User: The target is a YopX protein domain-containing protein from Bacteroidota.

Target sequence: MKTQSVWMSYDLGIKGDYPGLYKWLDTNEAKECGNSVTYFKYKFSSDVMTELINDLQENIEFKNGDRVYAIFKHKNNDGKISTVGKFIIGNRKASPWEGYAPIDEDILDQ

Starting nanobody, numbered sequentially like the target: DVQLVESGGGLVQPGGSLRLSCAASESGYFTKSAAWYRQGPGEQRELVAVIFSKGTISYADSVKGRFTISRDNAKNMVYLLMSNLRPEDTAVYYCNRRWQNPWGQGTQVTVSS

The two are predicted to dock like this:
Amino acid sequence: MKTQSVWMSYDLGIKGDYPGLYKWLDTNEAKECGNSVTYFKYKFSSDVMTELINDLQENIEFKNGDRVYAIFKHKNNDGKISTVGKFIIGNRKASPWEGYAPIDEDILDQ
Amino acid sequence: DVQLVESGGGLVQPGGSLRLSCAASESGYFTKSAAWYRQGPGEQRELVAVIFSKGTISYADSVKGRFTISRDNAKNMVYLLMSNLRPEDTAVYYCNRRWQNPWGQGTQVTVSS
């Protein structure tokens, strides 16, 4: 009944479970959005983040160092809705472009 | 081909309780995810409750606090304990993994005074 638009990027290593990931993406009717980026409408019951994470882990064999980043709407504790970008599997790494320019820009990614 | 058989539906008054049961013909079918869905007249099938392989449980907001999903992997069974039933809970109830084909015939739950 509830659906949520999700943009998701993945960074699996050479030995990543691409068959599991591709099957999951196809099952969820995901659209290709460039190198390692995809879009889909995710069906959920209550909490999109908890359900998406558990669903992915149930169907894809993630290894140490694998990462998945997702952008979706999230209801804060105050009941406000915001767009959130977050690693849901793995962690952010140091940015390879860091230090190329002075930083005066606002960054919306957290 | 897996066969899914839902049972335990029936007519109940508001505030009543029912326990739905689900059997799958394939052993281990519910070890990944197990879920209950419902479909009212003219409505799309909606996810009511899900247990993931690691035991995390999620409920639709409309049933949270009133319904309890459980499974018994040794018996290859999934259950939905429904309490404090309301007329809006009237629907055909289905069990499955998360959004998988095929589907069973479902079991009718009718809540009316």

All structures and effects on binding here are computed estimates, untested by experiment.

Does Ser53Met in the binder tend to improve or spoil binding?

Model: It is predicted to improve it, and the variant becomes the parent. In CDR2, Ser53 rests against Glu58 on a target helix. Methionine keeps that contact and adds a hydrogen bond through its backbone. Its longer side chain may cover the glutamate's carbons better, though other contacts shift too: binder Arg98 settles against target Asp55, while binder Ser33 loses its backbone bond to Glu58.

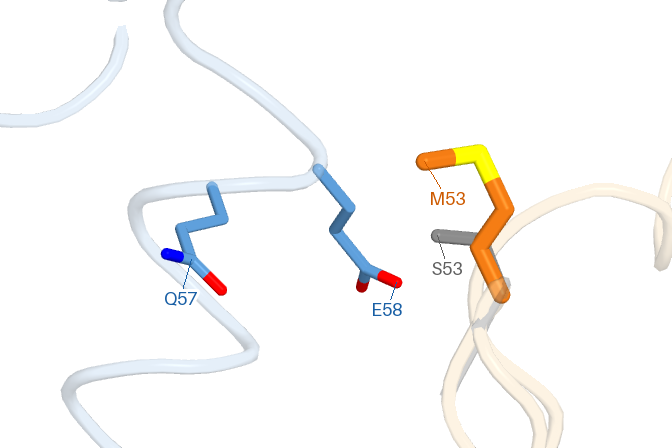
Ser53Met near target Gln57 and Glu58, with the old side chain gray, the new one orange and target residues blue. Dashes in these pictures mark polar contacts in a single prediction; the description keeps to bonds found in a majority of the models.

User: Any binding benefit from Arg98Gln?

Model: None. It is a large predicted liability. Arg98, in CDR3, forms a salt bridge with target Asp55, hydrogen bonds to Tyr42 and the Lys43 backbone, and lies against Tyr42. Shorter, neutral glutamine cannot form that salt bridge, and the variant finds no reliable binding position.

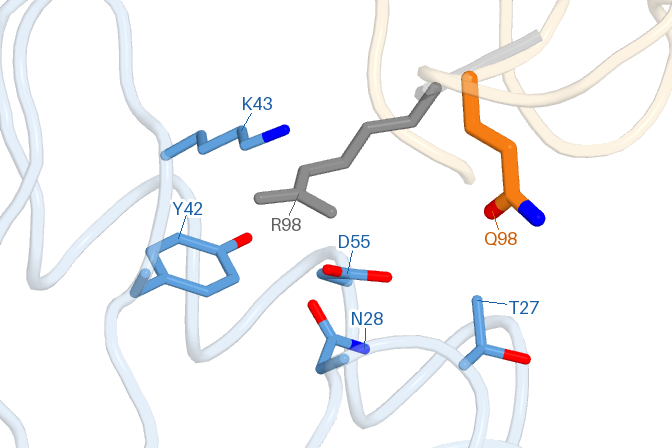
Arg98Gln overlaid on the parent's pose, near target Tyr42, Lys43 and Asp55.

User: How would Ser58Tyr + Tyr59Glu change the interaction?

Model: It would weaken it greatly in the model, leaving the docking uncertain. In the parent's CDR2, Ser58 hydrogen bonds to target Ser45, Ser46 and Glu51, and the Tyr59 backbone bonds to Ser46. Either added bulk or added charge could be responsible.

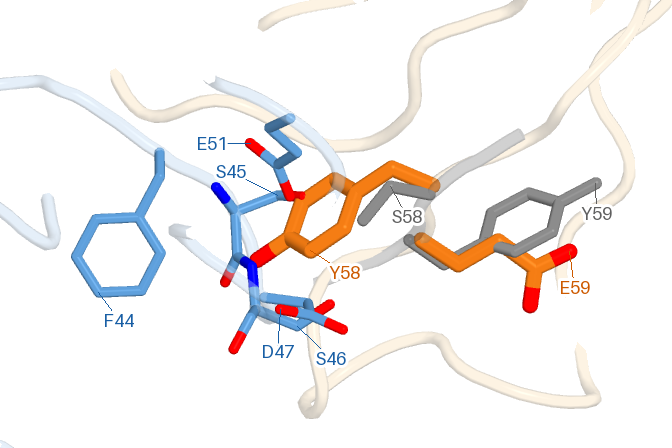
Ser58Tyr + Tyr59Glu overlaid on the parent's pose, near target Ser45, Ser46 and Glu51.

User: State how Ser58Tyr alone alters the interaction.

Model: The predicted interaction is sharply diminished, again without a settled pose, so this mutation suffices to do the damage. Serine's hydroxyl fits between the target's Ser45 loop and Glu51, where an aromatic ring probably lacks room.

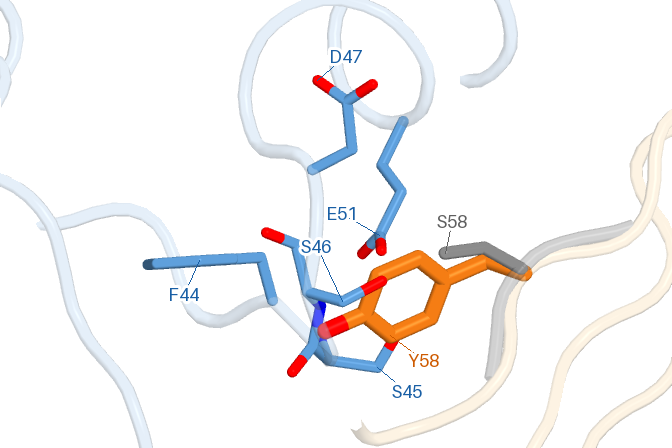
Ser58Tyr overlaid on the parent's pose, near target Ser45, Ser46 and Glu51.

User: Would the Arg98Tyr variant outcompete the parent?

Model: No, it is predicted to lose badly, and its placement is unreliable. Tyrosine offers a ring and a hydroxyl, but these apparently cannot replace arginine's charged link to target Asp55 and its bonds to the Tyr42 strand.

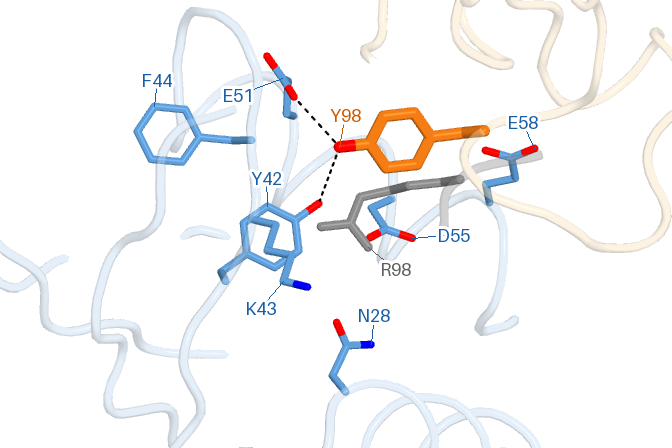
Arg98Tyr near target Tyr42, Lys43 and Asp55.

User: Does Tyr59Leu help or hurt binding?

Model: It is predicted to help, so it joins Met53 in the parent. Both residues bond to target Ser46 through their backbone, so the ring is not needed for that. Binder Lys32 and Ser33 regain contacts with target Glu58, suggesting a subtle repositioning, but the local contacts do not explain the gain.

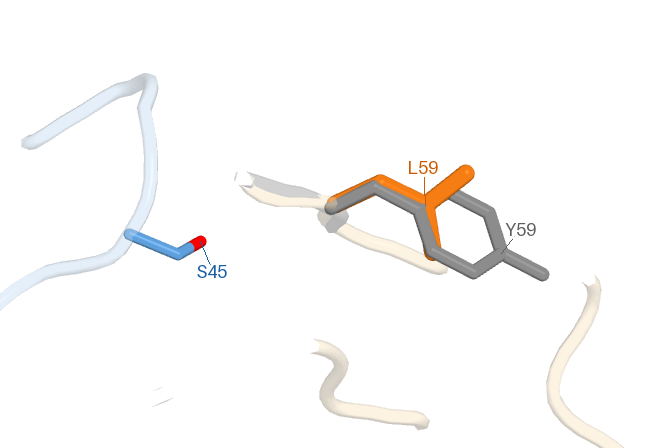
Tyr59Leu near target Ser45.

User: Is there any benefit from Tyr29Phe?

Model: No, it is a predicted liability. Neither residue at this CDR1 position touches the target consistently, so the contacts offer no explanation. The lost hydroxyl might help shape the binder's own loop.

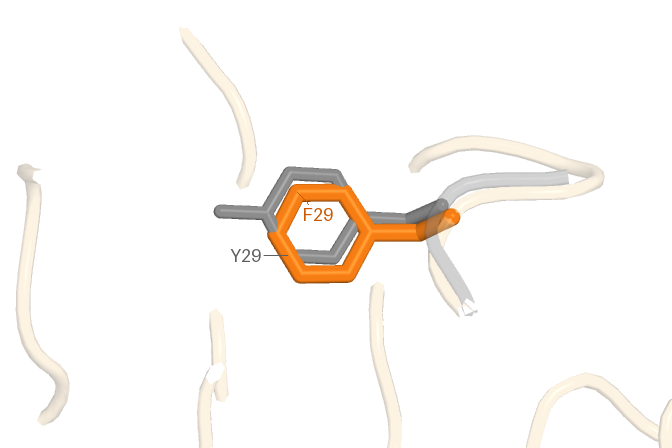
Tyr29Phe, with no target residue close enough to draw.

User: How would Arg98Lys change the interaction?

Model: It is expected to weaken it severely. Lysine keeps the salt bridge to target Asp55 and the bonds to Tyr42 and Lys43, but no longer lies against Tyr42. Positive charge alone seems insufficient, and arginine's flat guanidinium group probably suits the neighboring ring better.

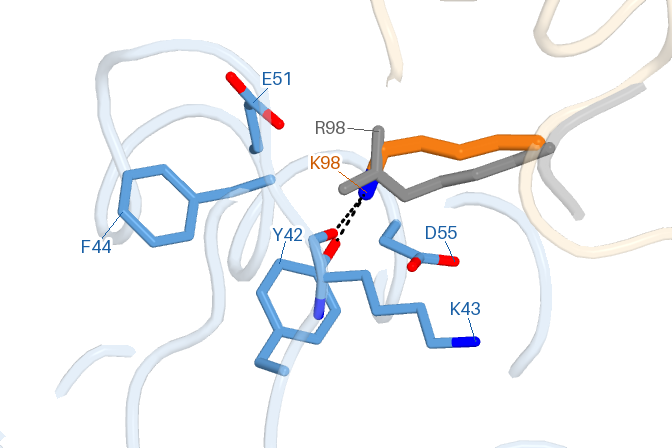
Arg98Lys near target Tyr42, Lys43 and Asp55.

User: Describe how Ser33Lys alters the interaction.

Model: It is greatly diminished in the prediction, with no dependable pose. Ser33, in CDR1, holds target Glu58 through both backbone and hydroxyl. Lysine's charge would seem to suit a glutamate, but its long chain probably cannot reproduce that close fit.

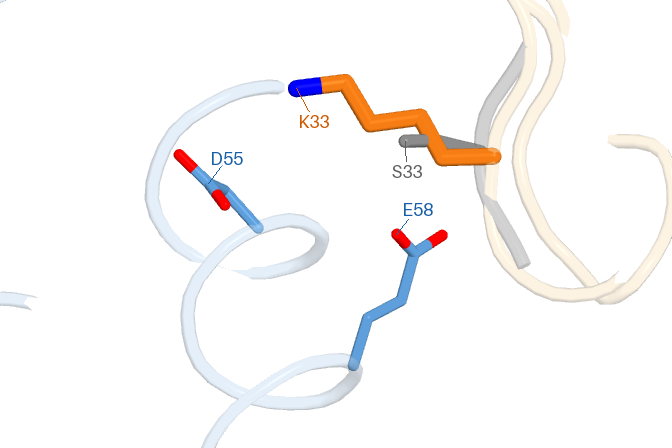
Ser33Lys overlaid on the parent's pose, near target Asp55 and Glu58.

User: Would Trp99Asn beat the parent?

Model: No, it would plausibly lose by a wide margin, as the model cannot place it with confidence. Trp99, in CDR3, spreads its rings against target Met1 and Lys43. Small, polar asparagine likely offers too little surface for their long side chains.

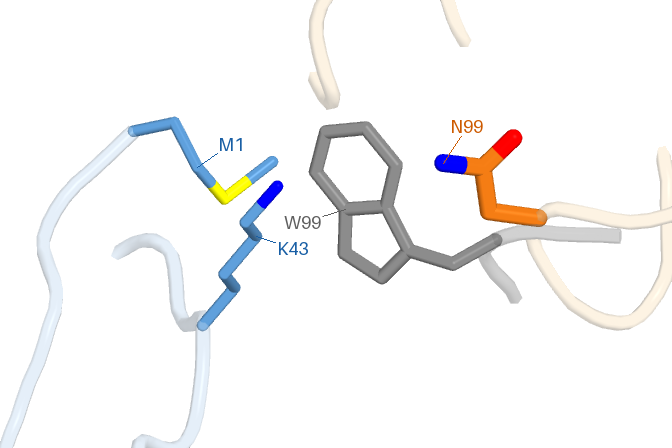
Trp99Asn near target Met1 and Lys43.

User: Does Ser33Lys + Phe52Asp improve or spoil binding?

Model: It is predicted to spoil it badly, with no clear docking. Phe52, in CDR2, covers Glu51, Asn54 and Asp55 on the target helix. Aspartate would put negative charge beside acidic residues, but Ser33Lys is already damaging alone, so aspartate's share is unknown.

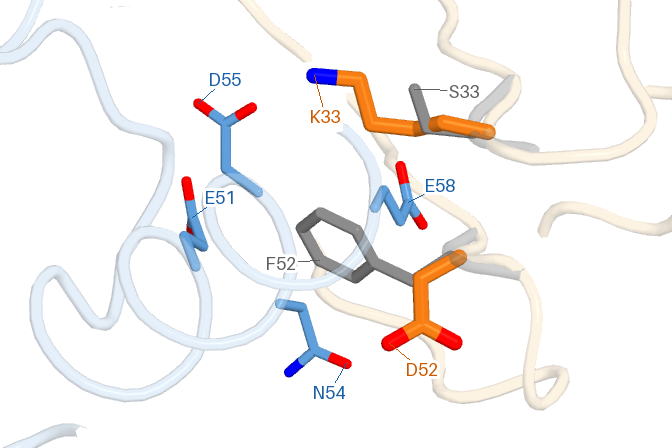
Ser33Lys + Phe52Asp overlaid on the parent's pose, near target Glu51, Asn54, Asp55 and Glu58.

User: Does Thr56Leu bring any benefit?

Model: No predicted benefit and no real harm, so the parent stays. Thr56, in CDR2, sits against target Asn54, whereas leucine only grazes Asn54 and Thr50. The hydroxyl appears dispensable, but extra length brings no closer fit.

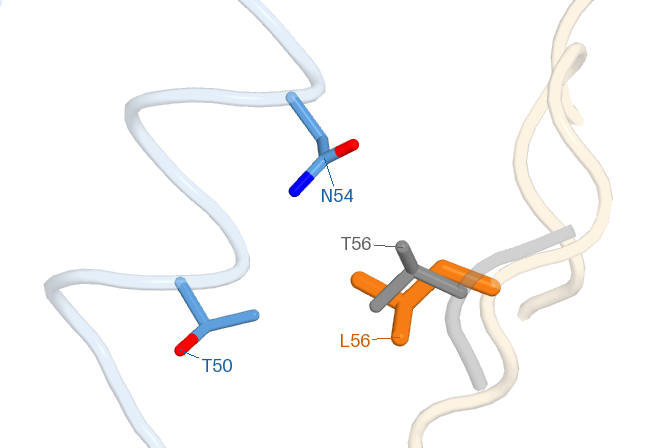
Thr56Leu near target Thr50 and Asn54.

User: What would Lys32Arg + Leu59Thr do to the interaction?

Model: It would weaken it markedly in the model. Like lysine, arginine in CDR1 touches target Glu58 and bonds to its backbone, while threonine keeps the backbone bond to target Ser46. These unchanged contacts do not explain the drop, and neither mutation can be singled out.

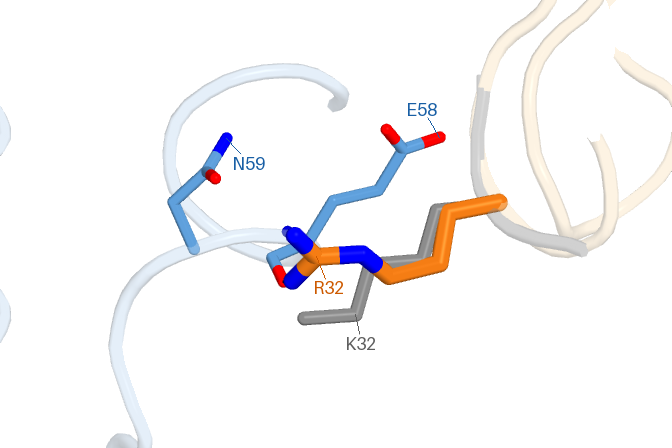
Lys32Arg near target Glu58 and Asn59.

User: State the effect of Met53Asn + Thr56Ala.

Model: The computed interaction is much diminished, and the pose becomes uncertain. Both mutations shorten side chains that meet the target helix, Met53 at Glu58 and Thr56 at Asn54. Lost surface contact is a plausible cause, though their separate effects are unknown.

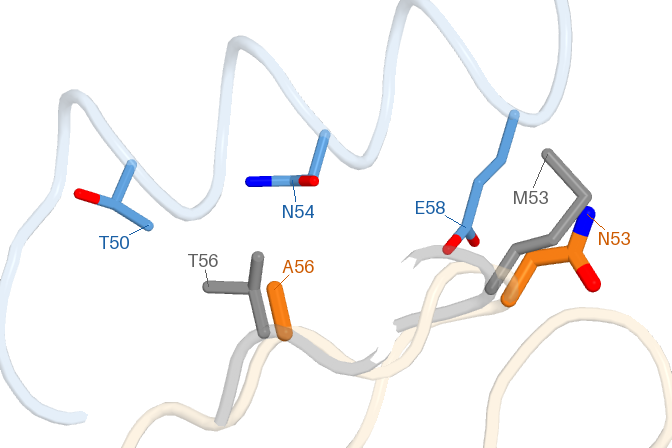
Met53Asn + Thr56Ala near target Thr50, Asn54 and Glu58.

User: Would Thr56Val + Ser58Thr outcompete the parent?

Model: Yes, plausibly it would, and both mutations are carried forward. Valine has threonine's shape and stays against target Asn54. Thr58 loses serine's bond to target Ser46, keeps those to Ser45 and Glu51, and gains contact with Thr50. A little more nonpolar surface may tighten the fit, but the predicted gain belongs to the pair.

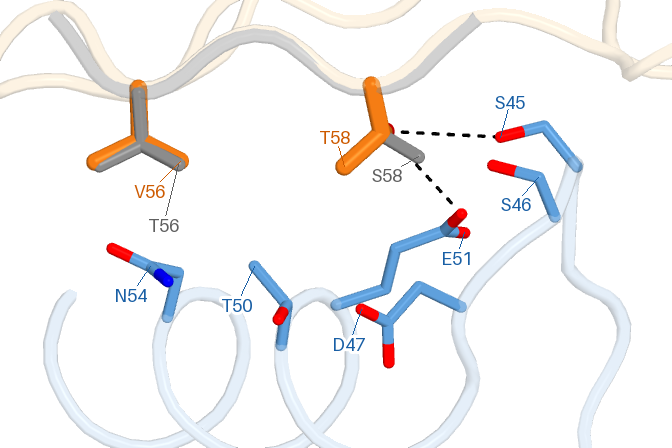
Thr56Val + Ser58Thr near target Ser45, Thr50, Glu51 and Asn54.

User: Does Val56Phe tend to improve binding or spoil it?

Model: In the model it tends to spoil it. Phenylalanine still meets target Asn54, and binder Glu46 picks up target Met1, but binder Thr58 loses contact with target Thr50. The bulky ring may nudge CDR2 away from the helix.

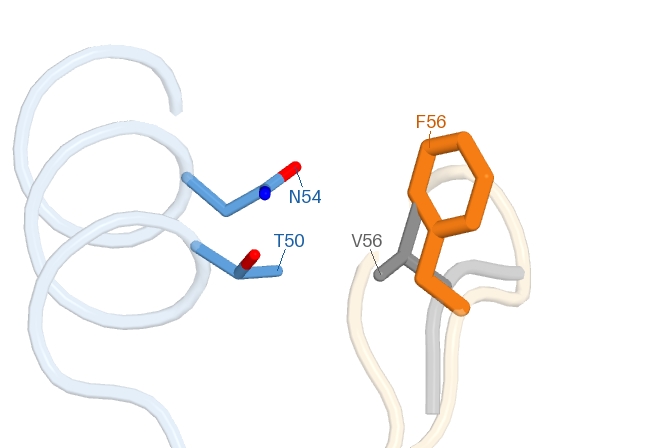
Val56Phe near target Thr50 and Asn54.

User: Any gain from Ser33Tyr?

Model: None. It is a major predicted liability, leaving no trustworthy pose. Tyrosine has a hydroxyl, but carries it much farther out than serine does. As with lysine, size probably disrupts the close hydrogen bonding to target Glu58.

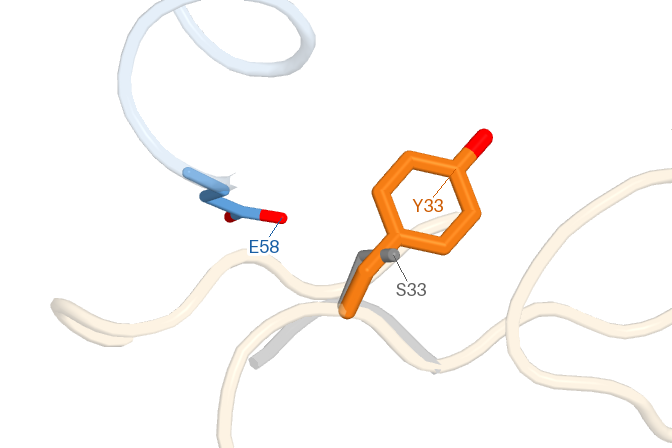
Ser33Tyr overlaid on the parent's pose, near target Glu58.

User: How would Ile57Lys affect the interaction?

Model: It likely wouldn't change it, and the parent keeps isoleucine. Although its CDR2 neighbors touch the target, position 57 makes no lasting contact with either side chain, which may explain why the new charge matters so little.

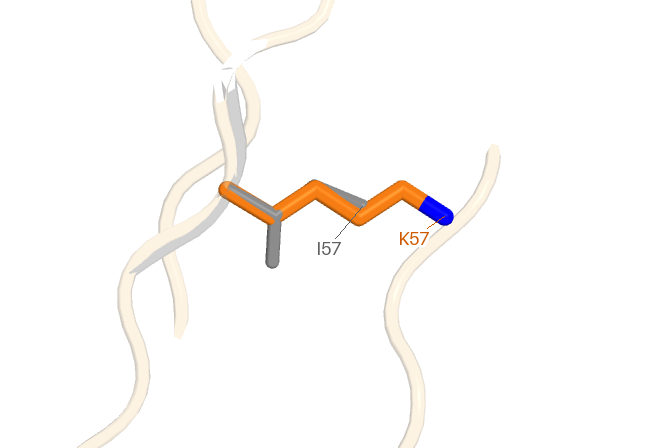
Ile57Lys, with no target residue close enough to draw.

User: Describe what Ser33Ala + Phe52Asn does to the interaction.

Model: The predicted interaction is strongly diminished, with no stable placement. Alanine removes the hydroxyl that bonds to target Glu58, and asparagine removes the ring spanning Glu51, Asn54, Asp55 and Glu58. Either loss, or both, could account for it.

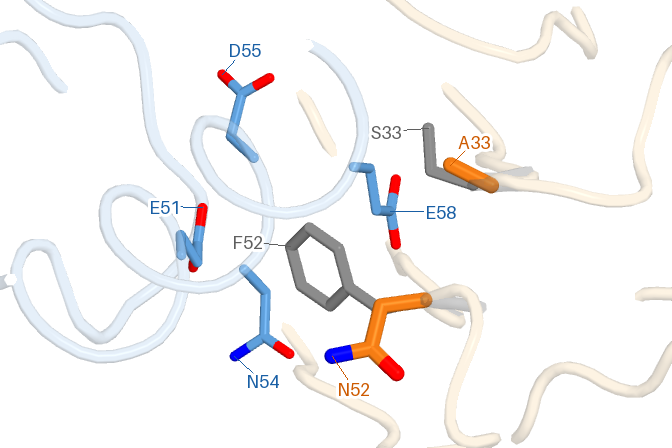
Ser33Ala + Phe52Asn overlaid on the parent's pose, near target Glu51, Asn54, Asp55 and Glu58.

User: Which design comes out best, and what does this target want from a binder?

Model: The best carries Ser53Met + Thr56Val + Ser58Thr + Tyr59Leu. It is predicted to bind far better than the start, with moderate confidence in the interface.

Final sequence: DVQLVESGGGLVQPGGSLRLSCAASESGYFTKSAAWYRQGPGEQRELVAVIFMKGVITLADSVKGRFTISRDNAKNMVYLLMSNLRPEDTAVYYCNRRWQNPWGQGTQVTVSS

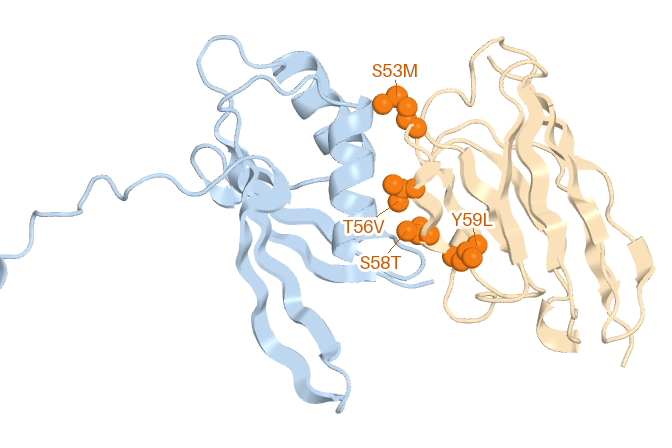
The final complex, with the target pale blue, the binder pale orange and side chains that differ from the start as orange spheres.

The predictions favor arginine at binder position 98, joining target Asp55 to the Tyr42 strand, and tryptophan at 99 against target Met1 and Lys43. Along the target helix, they favor a small hydroxyl at binder position 33 and methionine at 53, both meeting Glu58, and compact valine at 56 paired with threonine at 58. Binder Phe52 and Lys32 also line this helix, although their replacements are only seen alongside other mutations.

At the target's loops, the binder's Leu59 backbone bonds to Ser46, its framework Leu47 meets Phe44 and Ser45, and its Asp61 pairs with Lys2.

The predictions argue against large side chains at binder positions 33 and 58, an aromatic ring at 56, a small polar residue at 99, and removing the Tyr29 hydroxyl. They also disfavor replacing Arg98, even with lysine: on this acidic surface, shape appears to matter as well as charge.